User: The target is a winged helix-turn helix domain-containing protein from Vibrionaceae.

Target sequence: MAIIAPIPRGERRRMKKAIQTTKDKDYARRLIALMQLHEGKTIVDVCRIISAARSSVGRWIDWFTQGGMDALHALPVGRPPTLPVSEMCAMLTILVQFSPQDFGYQRSRWSTELLTMQLNDVFQSTVAASTVRRWLPVSG

Starting minibinder: SSFMEVLEIKRLDDGTIIIKFKFTLEKDGKERSKTIEIVFKKGSNKNDFLKELVKKMKEAKKELQ

Backbone model:
Amino acid sequence: MAIIAPIPRGERRRMKKAIQTTKDKDYARRLIALMQLHEGKTIVDVCRIISAARSSVGRWIDWFTQGGMDALHALPVGRPPTLPVSEMCAMLTILVQFSPQDFGYQRSRWSTELLTMQLNDVFQSTVAASTVRRWLPVSG
Amino acid sequence: SSFMEVLEIKRLDDGTIIIKFKFTLEKDGKERSKTIEIVFKKGSNKNDFLKELVKKMKEAKKELQ
Repeated sequence: MAIIAPIPRGERRRMKKAIQTTKDKDYARRLIALMQLHEGKTIVDVCRIISAARSSVGRWIDWFTQGGMDALHALPVGRPPTLPVSEMCAMLTILVQFSPQDFGYQRSRWSTELLTMQLNDVFQSTVAASTVRRWLPVSG
Repeated sequence: SSFMEVLEIKRLDDGTIIIKFKFTLEKDGKERSKTIEIVFKKGSNKNDFLKELVKKMKEAKKELQ
């Protein structure tokens, strides 16, 4: 019994191209999972290969069934990892009271990149600089 | 759900920095909060100060649960 409806050849070609070109690793991972299901792998096999929970794969199947490959761009709402955004933003407010040199950097002024590096060091996290930029006030 | 906000950053003439911040936990329609003050004295290691700040943040979250 097939787990998903057959994916048309044209859509499979677009999915393969998106896997190769996208910078969103989670999107690529979801695309790969759906391709593997199309090829006849079981949900258990896909969960193992992709290192994903069965409930996550089930949601990706639902999204894909309803909206095709573009629906796999969606970020899961309310699922881990949950970043402590308010704490990280508060830490950024505190960090800007000091200079980067206070923490061993060779620069005299903060940049989004340096703030991100220091934030990740403090929280033992891997937040992207683009995410931190969205948290910082835009000076215009 | 929880959130944190910085209430005040005060710089004294001797180089001391006092930071006051507030944790708020909202659960079952009720808010519980705790205000914490941390002091950075001139000459202190700033990385150690940040580690202490993170520790106090974690302790406050645990106490409000």

All structures and outcomes here come from computation rather than experiment.

What would you expect I17→M + N47→R to do to binding?

Advisor: Probably strengthen it. On the binder's second strand, M17 keeps isoleucine's contact with the target's F98 and adds Q97. On its helix, N47 hardly reaches the target, whereas R47 lies against F103, hydrogen-bonds to its backbone and forms a salt bridge with D121. Either replacement could be responsible, and both enter the template.

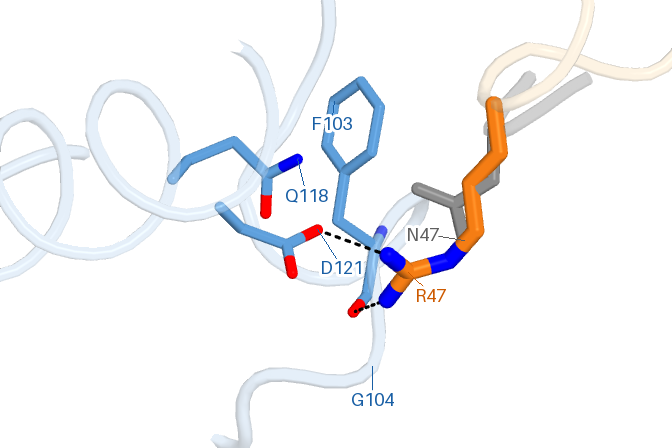
N47→R beside the target's F103, Q118 and D121, with the old side chain gray, the new one orange and target residues blue. Each close-up shows one of several predicted models, with close polar atoms joined by dashes; the text follows the consensus of the predictions, so the two can differ.

User: Tell me if I9→A + I19→M + L50→F + M57→R compromises predicted binding.

Advisor: Yes, severely, leaving no reliable pose. In the template, strand residues I9 and I19 touch the target's Q97 and I94, while helix residue L50 sits among M91, F103 and V122, and M57 meets E87. Phenylalanine may crowd leucine's niche, but this round cannot single out a cause.

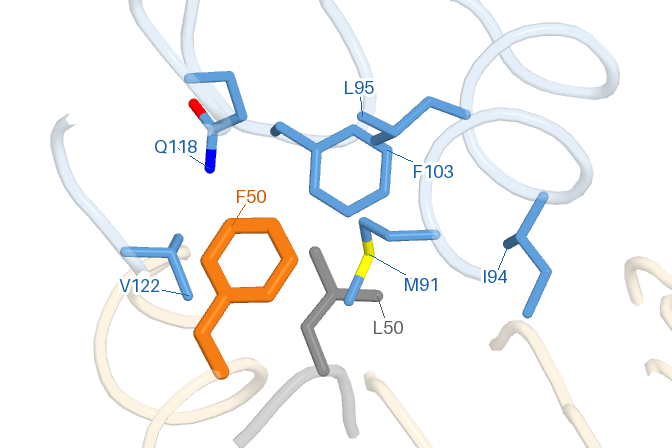
L50→F among the target's M91, I94, L95, F103, Q118 and V122.

User: Verdict on F3→L + I9→A + L50→I?

Advisor: Detrimental, by prediction. The smaller L3 and A9 on the first strand only graze the target's S86 and Q97, which their predecessors rested against. I50 keeps leucine's partners, but the binder's R11 and R47 each lose a hydrogen bond. Looser strand packing may contribute.

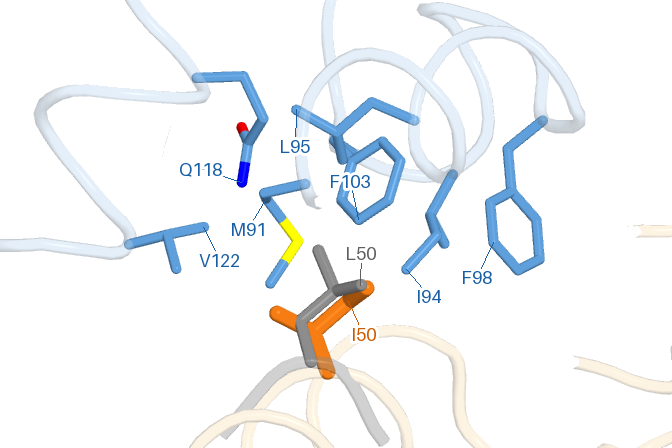
L50→I with the target's M91, L95, F103, V122 and their neighbours.

User: Judge the R47→L + K51→Y + V54→R variant: does modelled binding drop?

Advisor: No, it climbs. L47 gives up arginine's polar bonds but stays on the target's F103. Where K51 had no lasting contact, Y51 hydrogen-bonds to the target's D121 and covers V122. R54 keeps valine's contact with F123, adds V122 and pairs with E87. Both plausibly suit this patch by combining a nonpolar body with a polar tip. All three join the template.

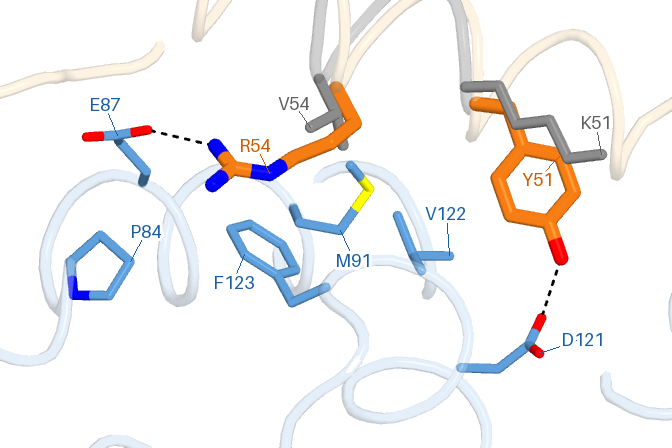
V54→R and K51→Y near the target's E87, D121, V122 and F123.

User: If the binder carried R11→Q + L47→K, would its predicted binding get stronger?

Advisor: No, it would weaken instead. Q11, on the first strand, loses arginine's hydrogen bonds to the target's Q97. K47 trades packing on the target's F103 for a salt bridge with D121, and the binder's L50 slips off M91. The new charge pair apparently cannot offset these losses.

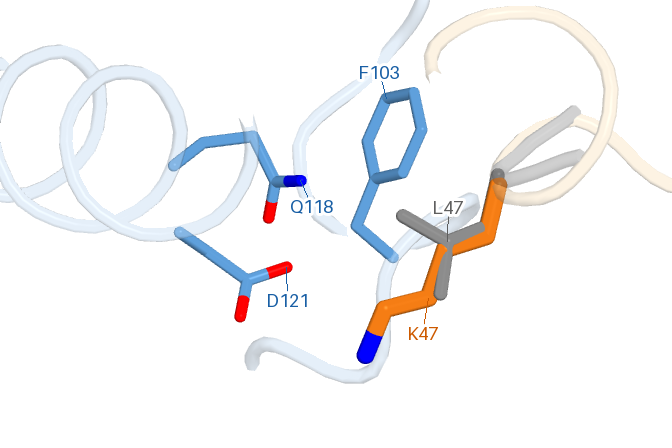
L47→K near the target's F103, Q118 and D121.

User: Does V6→F + I19→S + F40→L + L50→A bring stronger computed binding than the template's?

Advisor: No, it weakens greatly, and the pose shifts. S19 and L40 largely let go of the target's I94 and F98. A50 leaves the M91, L95, F103 and V122 cluster for Q97, while F6 moves from A90 and T93 to M91 and V122. The binder's M4 also loses its backbone hydrogen bond to S86. Shrinking three hydrophobic side chains probably undermines the fit.

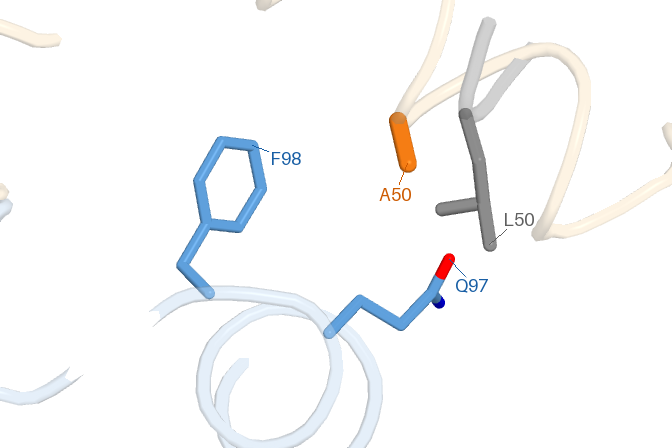
L50→A near the target's Q97 and F98, with the old binder laid onto the new pose.

User: What do you expect from K46→W + L50→W + R54→V?

Advisor: Probably far weaker binding, as no dependable pose emerges. These helix replacements remove the salt bridges from K46 to the target's D102 and from R54 to E87. They also put two bulky rings where lysine and leucine lay against the target's F103, possibly overfilling the space.

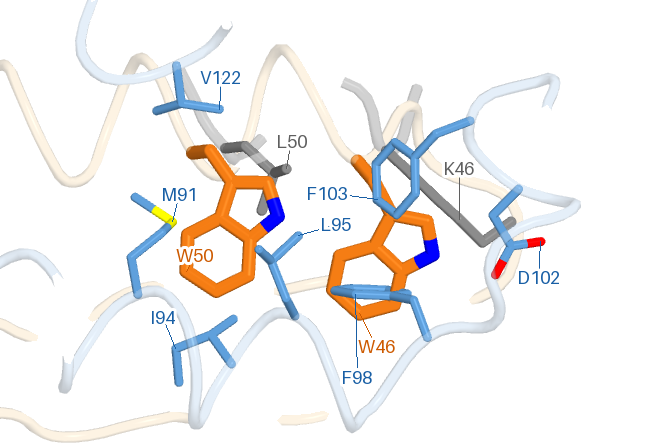
L50→W and K46→W laid onto the earlier pose, near the target's M91, F98, D102 and F103.

User: Tell me if M4→R + M57→R compromises modelled binding.

Advisor: Yes, badly, and the binder cannot be placed with confidence. In the template, M4 lies on the target's S86, E87 and A90, and M57 on E87 and M91. Arginine might seem a match for E87, but these partly nonpolar sites may tolerate charge poorly.

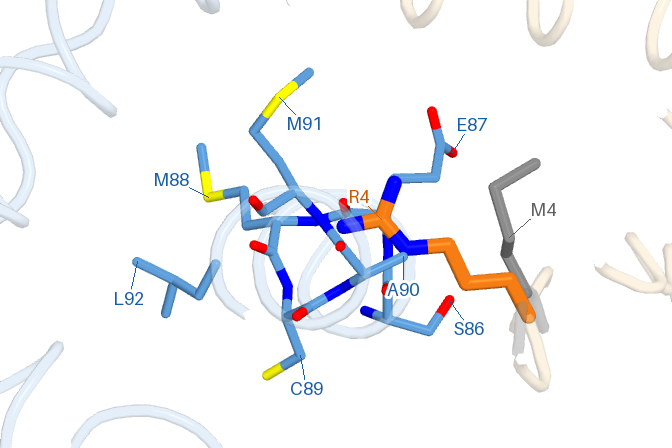
M4→R laid onto the earlier pose, beside the target's S86 through L92.

User: Verdict on L47→Y + L50→I + Y51→K + M57→K?

Advisor: Predicted to be highly detrimental, with no trustworthy pose. Both helix leucines on the target's F103 change, the tyrosine that bonds to D121 goes, and a positive charge again replaces the binder's M57. Any of these could contribute.

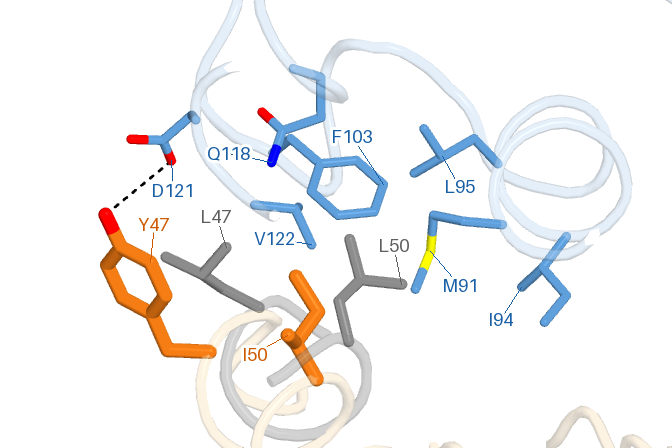
L50→I and L47→Y near the target's M91, L95, F103, D121 and V122.

User: Judge I19→V + F23→A + K27→Q + K61→F: does predicted binding drop?

Advisor: No, it climbs. V19 still touches the target's I94, A23 gives up phenylalanine's contact with E87, and position 27 stays clear of the target. On the helix, F61 rests against E87 in place of lysine's salt bridge. The contacts do not readily explain the gain. All four enter the template.

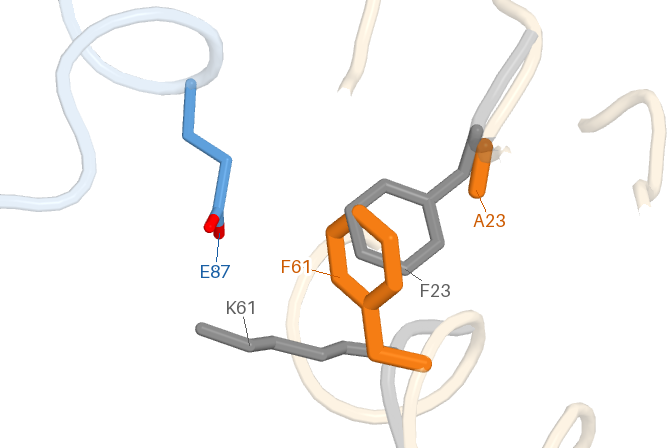
K61→F and F23→A beside the target's E87.

User: With K46→E + Y51→F + R54→D, would modelled binding get stronger?

Advisor: No, it would weaken sharply. Much of the packing survives, but E46 and D54 now face like charges on the target's D102 and E87, where there were salt bridges. F51 stays on the target's V122 but lacks the hydroxyl that bonded to D121. Repulsion and lost polar bonds are the likely causes.

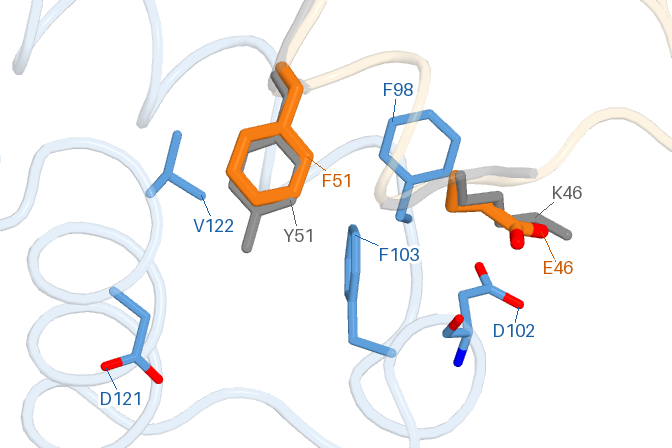
K46→E and Y51→F with the target's F98, D102, F103, D121 and V122.

User: Does R11→F + L53→I bring stronger computed binding than the template's?

Advisor: No, it about matches the template, which stays. F11 leans on the target's Q97 instead of hydrogen-bonding to its backbone. On the helix, I53 keeps leucine's contacts with the target's M91 and I94, as befits a similar hydrophobic side chain.

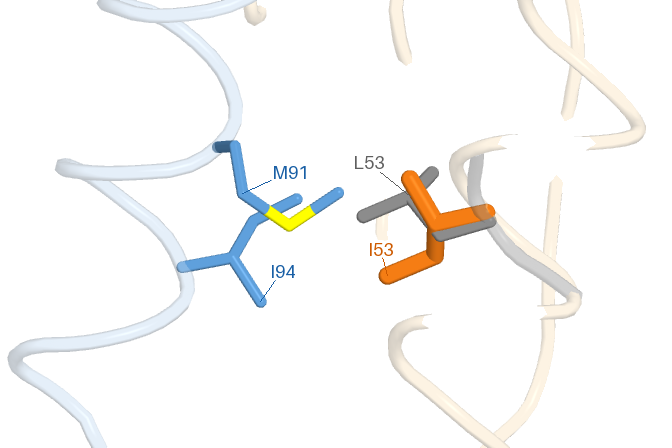
L53→I against the target's M91 and I94.

User: What would you expect R11→F + K22→R to do?

Advisor: Probably little, so the template is unchanged. Neither side chain at strand position 22 holds on to the target. F11 again rests on the target's Q97, suggesting that ring packing can stand in for arginine's hydrogen bond.

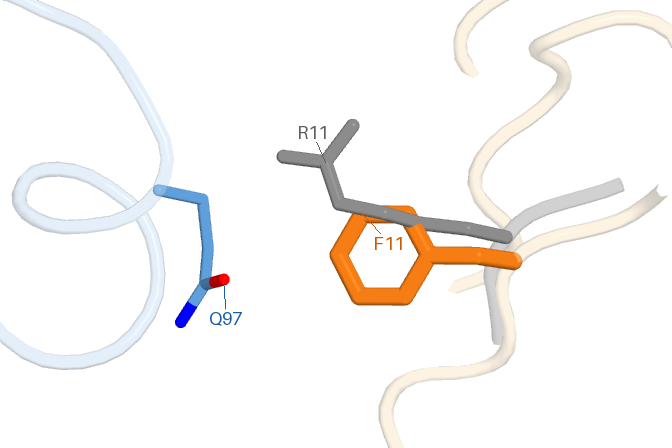
R11→F beside the target's Q97.

User: Tell me if S2→L + F3→N + L47→I compromises predicted binding.

Advisor: Yes, it does. Position 2 only brushes the target's S86 either way, while N3 largely loses phenylalanine's contact there. I47 keeps the target's F103 and also touches S55, but the binder's M57 leaves M91. As with leucine earlier, losing the ring at position 3 may matter.

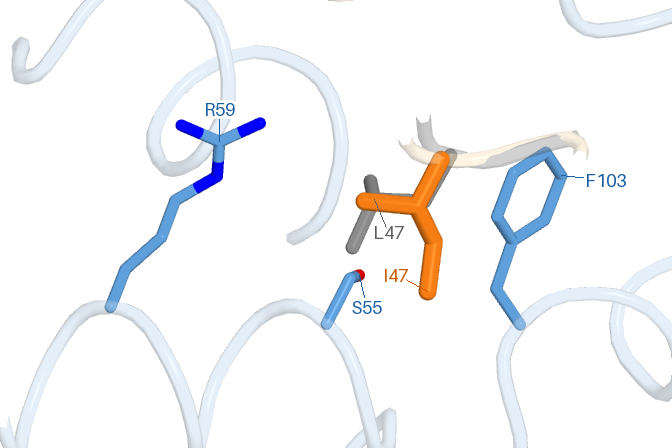
L47→I near the target's S55, R59 and F103, with the old binder laid onto the new pose.

User: Verdict on R11→L + L47→V?

Advisor: Detrimental in the model. L11 loses the hydrogen bond to the target's Q97 and, unlike phenylalanine, scarcely touches it. V47 still meets the target's F103, though its shorter side chain may cover it less well.

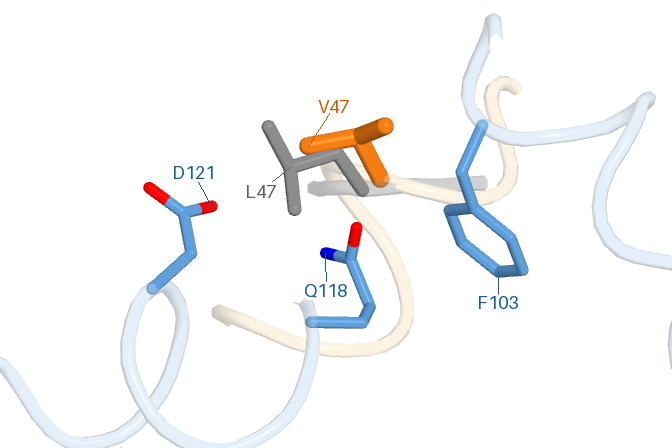
L47→V near the target's F103, Q118 and D121.

User: Judge F3→Y + F49→A: does modelled binding drop?

Advisor: No, it holds about steady, and the template stays. Y3 keeps a ring on the target's S86. On the helix, A49 loses the target's F98, and the binder's R11 and K46 lose their polar bonds. New contacts may compensate: the binder's F21 reaches A90 and I94, and its F40 reaches I94.

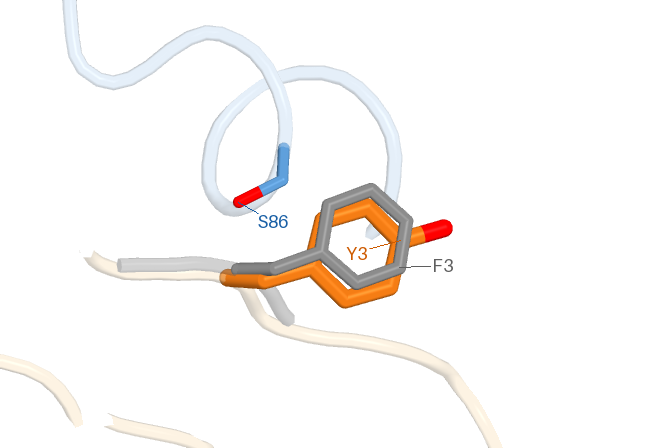
F3→Y beside the target's S86.

User: Which design is best overall, and what does this target want?

Advisor: The round ten template, predicted to bind far better than the start, with a confidently modelled interface: SSFMEVLEIKRLDDGTMIVKFKATLEQDGKERSKTIEIVFKKGSNKLDFLYELRKKMKEAFKELQ

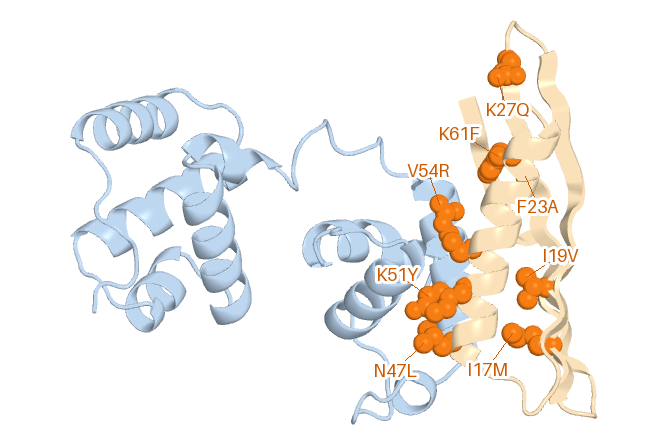
The final complex, with the target pale blue, the binder pale orange and side chains that differ from the start as orange spheres.

The predictions favor a hydrophobic centre with well-matched polar edges, though no replacement is tested alone. The binder's L50, L53 and M57 cover the target's M91, with L50 also reaching L95, F103 and V122, and L47 lying on F103. From the strands, V6, I9, M17, V19 and F40 cover the target's A90, T93, I94, Q97 and F98, while M4 makes a backbone hydrogen bond to S86.

At the edges, the models favor the binder's K46 and R54 opposite the target's D102 and E87, and Y51 opposite D121. They also favor an aromatic ring at binder position 3 and arginine or phenylalanine at 11. Isoleucine at 53 and alanine at 49 appear tolerated.

The predictions argue against acidic residues at binder positions 46 and 54, positive charges at 4 and 57, and shrinking I9. Every variant that replaces L50 also fares worse, whether the new side chain is larger, smaller or differently branched.